How a nanobody's contacts shape its predicted fit to a bacterial DUF1844 protein

The target is a DUF1844 domain-containing protein from Bacteria, and the binder is a nanobody, numbered here straight along the chain rather than by an antibody scheme.

Target sequence: MAGCHKGDCGLSFGGAFMEEEQEDNPNYQFMSLVYSLSQTAMMQLGKITNPLTGKMERNIVQAKATIDMMEMLKEKTKGNLTRTEEKMILTNLSNLYLNYSDEVNKEPAQPDKPGSEKQEEKK

Starting nanobody: QVKLEESGGGSVQTGGSLRLTCAASGRTFSLYFMGWFRQAPGKEREFVSGILLLVGTIGYADSVKGRFTISRDNAKNTVDLQMNSLKPEDTAIYYCAASDFFPKKVLPENIQYWGQGTQVTVSS

Predicted starting complex, target first:
């Protein structure tokens, strides 16, 4: 996770590797929201610890709801994002879909799982 | 800037209940965390309970799990801590805490905003 921590994200995009292709300045509130939703979903998937307790906790149903919220955000902002913002939300959603699929495939089949589950593809 | 004001502290006998309220004012729409810490005499300030405000994730310290319930009211910008089955070891100054970023770990040194604290005393 190339996390954009509050202290590391200044006014410019912070990675030295990204400066060669500097995009227009992204809205930092948007970037912070995408980051926070991504971290929340990863926590709910049990991929990172709950920062409140320091423990790994899983809630796949809540993780799906958080991912759906990011999907809604992508749809509602369509056509209104800078290139950097669009790359971030798309990359984070792609990563969340992969991790969600990994976690669902670890569980026994859930009775109410939406739709038919296609078997996992490689990443 | 955010200001936090606690209320509801006081004295109660073992087994009793108290409800603490933290009212936030100022730029509260940017908060990602609100919660409670406590400090007993001679001890370090420790996490009690908190809410990650983005999607409402709640956490509790092991010592209070099952006895304390945290809740929020977005319309009032308040966070309440319902404390049931109180024990003498719950005696402490309780502090409301808040931050405007998603924390990797909720520790006292990572908290941006603190309330003044409210005393909770649980007698035998």
């Amino acid at each position: 996770m190339a996390g954009c921590h509050k202290g590391d994200c200044g006014l410019s995009f912070g990675g030295a590797f990204m400066e060669e292709e500097q995009e227009d300045n992204p809205n930092y509130q948007f970037m912070s929201l995408v980051y926070s939703l991504s971290q929340t979903a990863m926590m709910q998937l049990g991929k990172i610890t709950n920062p409140l307790t320091g423990k790994m906790e899983r809630n796949i149903v809540q993780a799906k709801a958080t991912i759906d919220m990011m999907e809604m955000l992508k749809e509602k902002t369509k056509g209104n994002l800078t290139r950097t913002e669009e790359k971030m939300i798309l990359t984070n959603l792609s990563n969340l879909y992969l991790n969600y699929s990994d976690e669902v495939n670890k569980e026994p089949a859930q009775p109410d799982k939406p739709g038919s589950e296609k078997q996992e593809e490689k990443k | 800037q955010v200001k936090l004001e606690e209320s509801g502290g006081g004295s109660v006998q073992t087994g009793g209940s108290l409800r603490l309220t933290c009212a936030a004012s100022g730029r509260t729409f940017s908060l990602y965390f609100m919660g409670w810490f406590r400090q007993a005499p001679g001890k370090e300030r420790e996490f009690v309970s908190g809410i990650l405000l983005l999607v409402g994730t709640i956490g509790y310290a092991d010592s209070v799990k099952g006895r304390f319930t945290i809740s929020r009211d977005n319309a009032k910008n308040t966070v309440d801590l319902q404390m049931n089955s109180l024990k003498p070891e719950d005696t402490a100054i309780y502090y409301c805490a808040a931050s405007d970023f998603f924390p990797k770990k909720v520790l006292p040194e990572n908290i941006q905003y603190w309330g003044q604290g409210t005393q909770v005393t649980v007698s035998s």

Every structure and every verdict on binding below was computed; nothing was measured in a laboratory.

The first variant carried two replacements in CDR3, the nanobody's third binding loop: P103E and V106I. In the parent, P103 only grazed the target's P51. V106 did more, pairing with P51 through a backbone-to-backbone hydrogen bond while its side chain rested against the target's L52. Together the replacements were predicted to be tolerated, with binding about level, and the parent stayed as it was. E103 still only grazed P51, while I106 kept the backbone hydrogen bond and touched both P51 and L52. The binder's Y32 also gained a hydrogen bond to the target's T40. Isoleucine is a slightly larger relative of valine, which probably explains why this greasy contact survived.

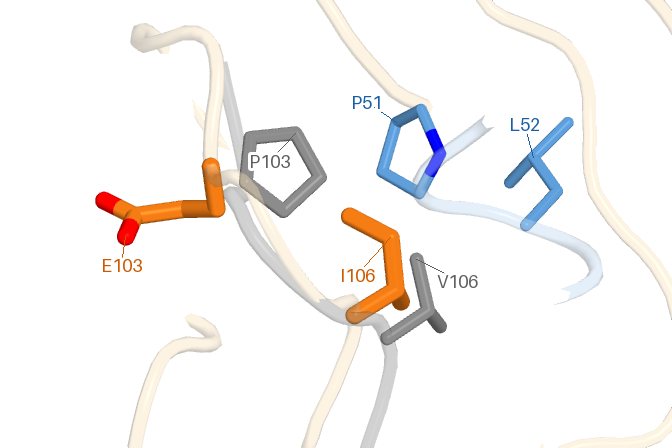
Close-up of P103E and V106I beside the target's P51 and L52, with the old side chains in gray, the new ones in orange and the target's residues in blue. Only one of the repeated predictions is pictured each time, with dashes for its possible hydrogen bonds; the text goes by what most predictions agree on, which may be fewer bonds.

Next came D100W, near the start of CDR3. D100 had no steady contact with the target, so this variant put a large aromatic ring where a small acid had been. It was predicted to be harmless, neither better nor worse than the parent, and was not carried forward. W100 did find a partner, resting against the target's Q29, and Y32 again gained a hydrogen bond to T40. The likely lesson is that a new contact with a polar side chain such as glutamine need not add much.

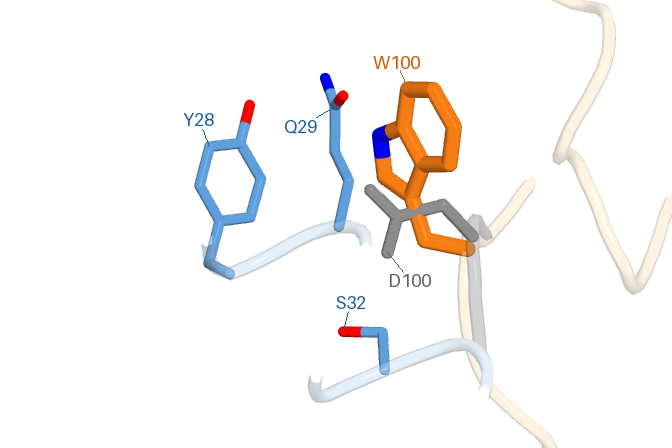
Close-up of D100W near the target's Y28, Q29 and S32, with the old binder laid onto the new pose.

The same position was tried again with D100E, which kept the negative charge and lengthened the side chain a little. Predicted binding was once more about the same, and the parent did not change. E100, like D100 before it, had no steady contact with the target. With the charge kept and nothing gripped in either case, there was little reason to expect a shift.

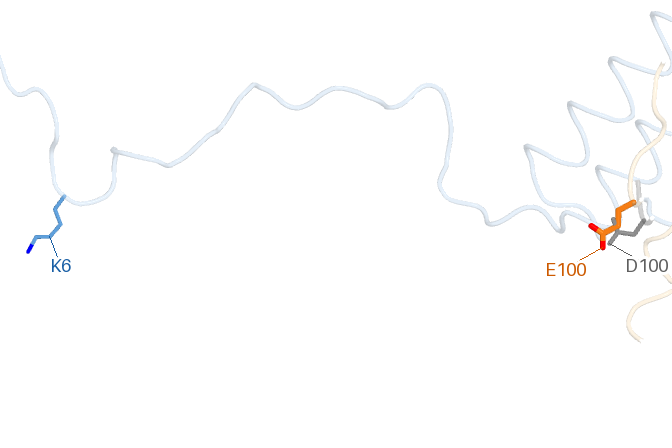
Close-up of D100E, with the target's K6 drawn.

G50S moved to the edge of CDR2, the second binding loop. G50 made only a marginal contact with the target's L52, and the replacement added a small polar side chain where there had been none. This variant was predicted to bind more weakly, so the parent was kept. The model could not place S50 with confidence, so its contacts say little. One plausible reading is that even a small side chain is unwelcome where glycine had left space.

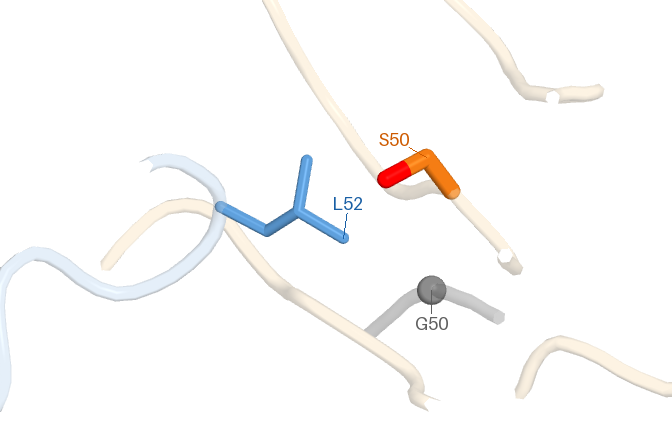
Close-up of G50S beside the target's L52.

K105R exchanged one positively charged residue for another in CDR3. K105 had only brushed the target's P51. The variant was predicted to bind more tightly, and it became the new parent, so R105 is present in everything that follows. R105 lay against both P51 and G54 of the target. Arginine's longer, flatter charged end can make broader contact than lysine's, which probably helped here without altering the charge.

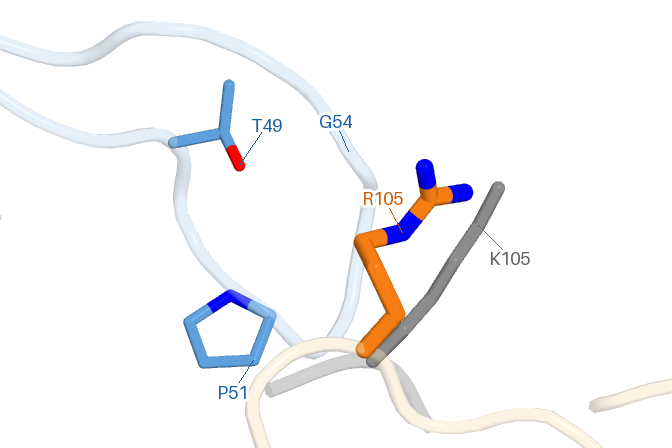
Close-up of K105R with the target's T49, P51 and G54.

T57Y, in CDR2, replaced a small side chain with a large aromatic one. T57 rested against the target's M43. The replacement was predicted to be damaging, and the parent stayed in place. Y57 still touched M43, so the contact itself was not lost. Size is the likelier problem: tyrosine is much bulkier than threonine and may have crowded its surroundings.

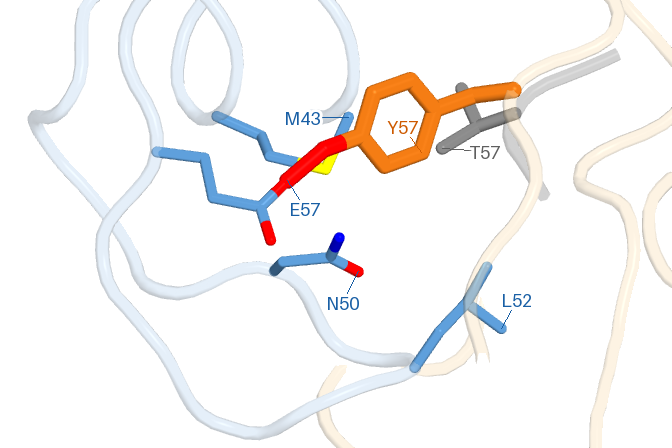
Close-up of T57Y with the target's M43, N50, L52 and E57.

The following variant paired F29S in CDR1, the first binding loop, with I51P in CDR2. F29 lay against the target's Q29, while I51 only skimmed the target's L52. The pair was predicted to be severely harmful, far worse than the parent, which was retained. Neither S29 nor P51 of the binder could be placed with confidence. Serine gives up an aromatic surface and proline stiffens the backbone, so either could be responsible; the two were never tested apart.

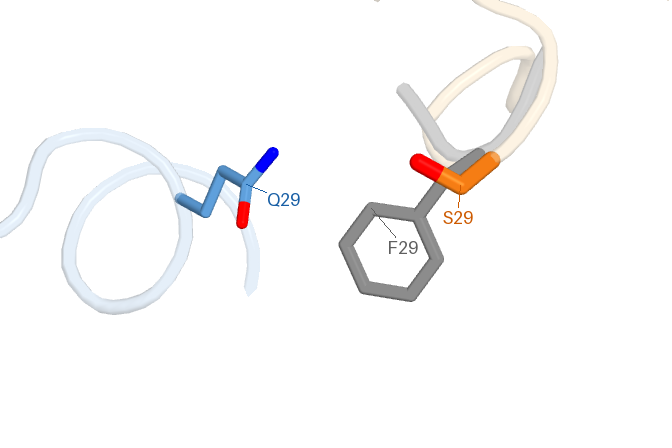
Close-up of F29S near the target's Q29, with the variant laid onto the earlier design's pose.

L54I was a subtle change in CDR2, swapping one greasy side chain for another of equal size but different branching. L54 sat against the target's L33, S36 and L37. The variant was predicted to bind more weakly, and the parent held. I54 kept its contacts with L33 and S36 but lost the one with L37. Shape seems to matter here as well as greasiness, with leucine the better match for this patch.

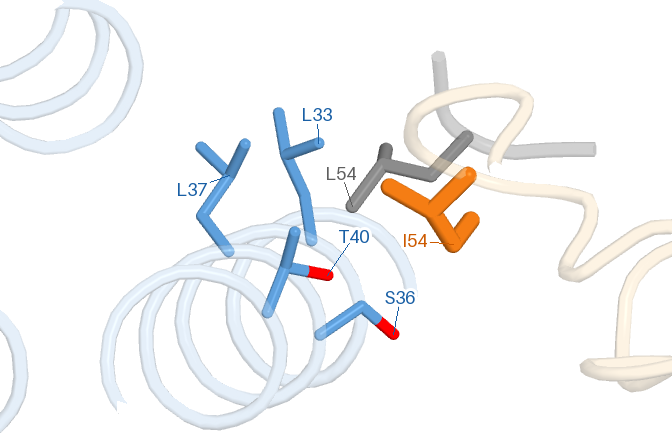
Close-up of L54I with the target's L33, S36, L37 and T40.

Two replacements then came together: I58T in CDR2 and F102L in CDR3. I58 made only slight contact with the target's L52, whereas F102 was a major contact residue, touching Y35, S36, Q39 and P51. As a pair they were predicted to be harmful, and neither was carried forward. T58 still just grazed L52, while L102 kept only P51. The binder's L52 also lost its contact with the target's P51, although Y32 gained a hydrogen bond to T40. The smaller leucine covered less of the target, but this variant cannot show which replacement, or which combination of effects, was to blame.

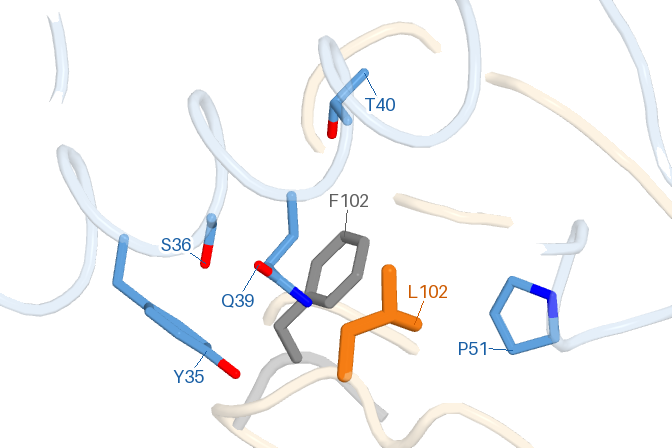
Close-up of F102L with the target's Y35, S36, Q39, T40 and P51.

G59L put a bulky, greasy side chain in place of a CDR2 glycine. G59 had been in slight contact with the target's L52 and T53. The variant was predicted to be badly damaging, far below the parent, which remained unchanged. L59 had no reliable placement in the model. The probable reason is space: glycine has no side chain, and leucine needs room that may not exist there.

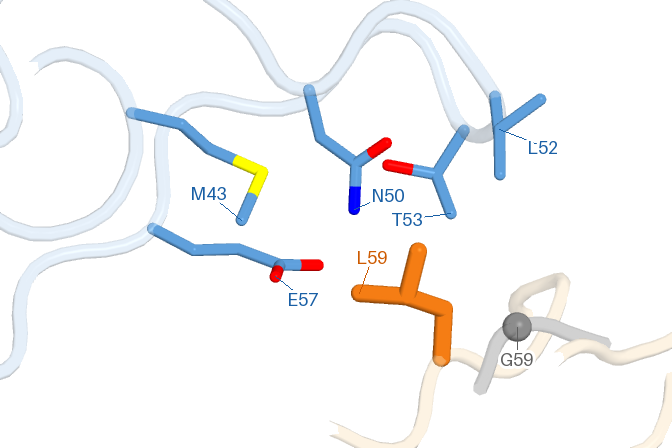
Close-up of G59L with the target's M43, N50, L52, T53 and E57.

K104N, in CDR3, traded a long positive side chain for a shorter neutral one. K104 had barely reached the target's P51. The replacement was predicted to weaken binding, and the parent stayed. Yet N104 formed a hydrogen bond to the target's Y35, a contact K104 had lacked, while the neighboring F102 lost its own contact with Y35. The contacts do not readily explain the result, though they do show that a gained hydrogen bond is no guarantee of a better design.

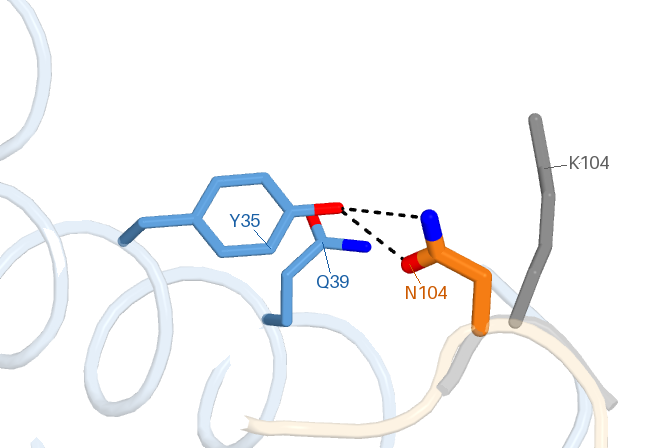
Close-up of K104N with the target's Y35 and Q39.

F33V shrank a CDR1 side chain from a large aromatic ring to a small greasy group. F33 lay against the target's L52. This variant was predicted to be advantageous, and V33 joined R105 in the parent. Oddly, V33 touched L52 less than F33 had, so the contacts alone do not account for the gain. Perhaps the bulk of phenylalanine was simply not needed at this spot.

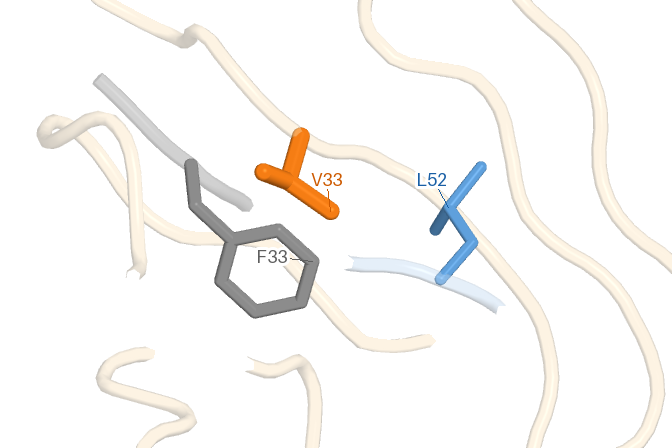
Close-up of F33V beside the target's L52.

L52F and T57V altered two CDR2 positions at once. The binder's L52 touched the target's M43, P51 and L52, and T57 also rested on M43. The combination was predicted to bind more weakly than the parent, which was kept. F52 held on to P51 and L52 but let go of M43, V57 still met M43, and the binder's L54 lost its contact with S36. A rigid aromatic ring may fit this greasy patch less well than leucine, but the effect of T57V was not separated out.

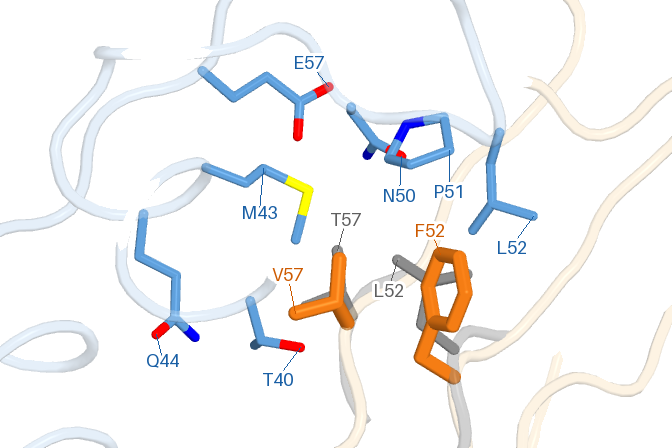
Close-up of L52F and T57V with the target's T40, M43, Q44, N50, P51, L52 and E57.

I58N returned to position 58, this time alone, replacing a greasy side chain with a polar one. I58 only grazed the target's N50 and L52. The variant was predicted to be tolerated, with no real change, and the parent was left alone. N58 made the same two slight contacts. Where a side chain meets the target this lightly, its polarity probably matters little.

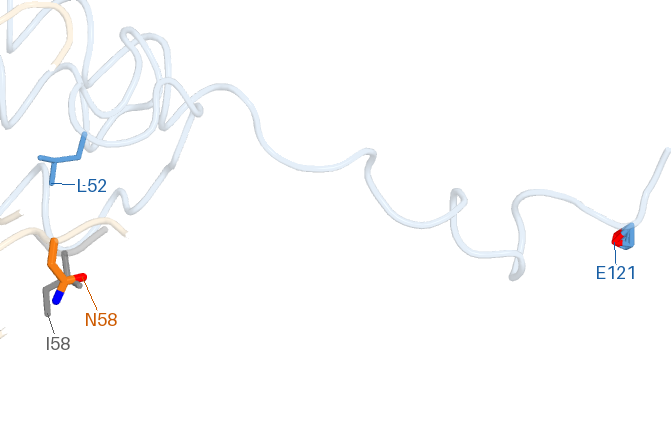
Close-up of I58N with the target's L52 and E121.

Y32Q in CDR1 was combined with F102L, the CDR3 replacement seen earlier beside I58T. Y32 touched the target's S36 and formed a hydrogen bond to the backbone of L33, while F102 again covered Y35, S36, Q39 and P51. The pair was predicted to be helpful, and both replacements were carried forward. Q32 formed hydrogen bonds to the target's S32 and S36, and L102 kept S36 and P51, although the binder's L52 lost its contact with M43. Glutamine's polar end suits a pair of serines, which may have offset the smaller surface of L102. Since Y32Q was never tried alone, the credit belongs to the pair.

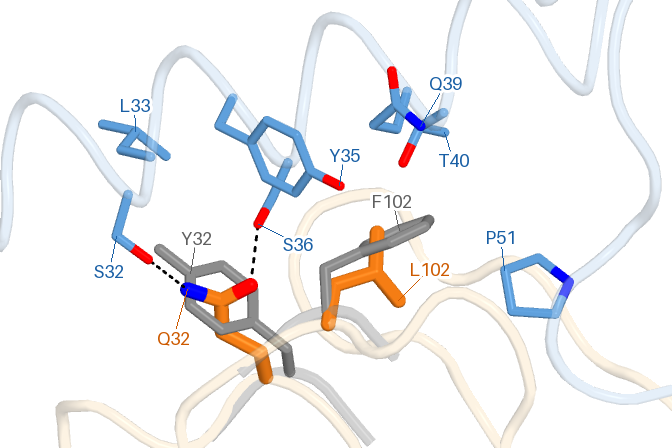
Close-up of Y32Q and F102L with the target's S32, L33, Y35, S36, Q39, T40 and P51.

That variant was the best of the series. It carries four replacements, K105R, F33V, Y32Q and F102L, and is predicted to bind far more tightly than the starting nanobody, though the modelled interface earns only moderate confidence.

Final nanobody: QVKLEESGGGSVQTGGSLRLTCAASGRTFSLQVMGWFRQAPGKEREFVSGILLLVGTIGYADSVKGRFTISRDNAKNTVDLQMNSLKPEDTAIYYCAASDFLPKRVLPENIQYWGQGTQVTVSS

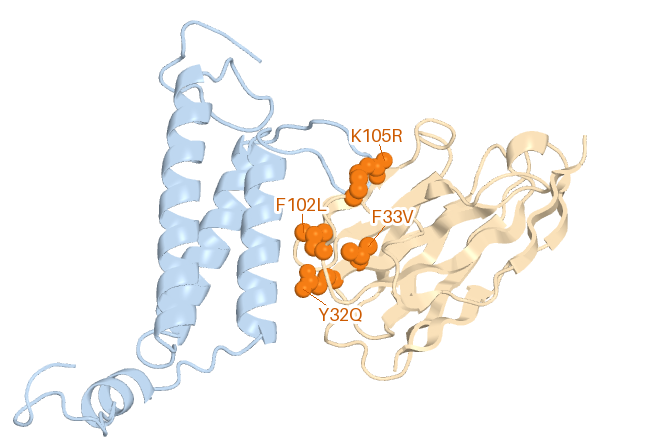
The whole final complex, with the target in pale blue, the binder in pale orange and the side chains that differ from the start shown as orange spheres.

What the predictions favor for this target is a greasy core with polar and charged contacts around it. In CDR2, L52 and L54 of the binder meet the target's P51, L52, L33, S36 and L37. Leucine looks best at 54, where even isoleucine was predicted to be worse, and probably at 52, though phenylalanine was tried there only alongside T57V. Position 57 rests on M43 and favors something small such as threonine over tyrosine.

In CDR3, V106 holds P51 through its backbone, and isoleucine appears acceptable there. Arginine is favored at 105, where its side chain also forms hydrogen bonds to the backbone of P51 and L52 in the final model. Lysine is worth keeping at 104. Leucine at 102 did well beside Q32 but poorly beside T58, so its value seems to depend on its company. In CDR1, a small greasy residue is favored at 33, and glutamine at 32 can reach the target's serines, at least when paired with L102.

The predictions advise against adding side chains at G50 and especially G59, and against combining serine at 29 with proline at 51. Positions 100 and 58 look more forgiving: several residues at 100, and asparagine at 58, changed little.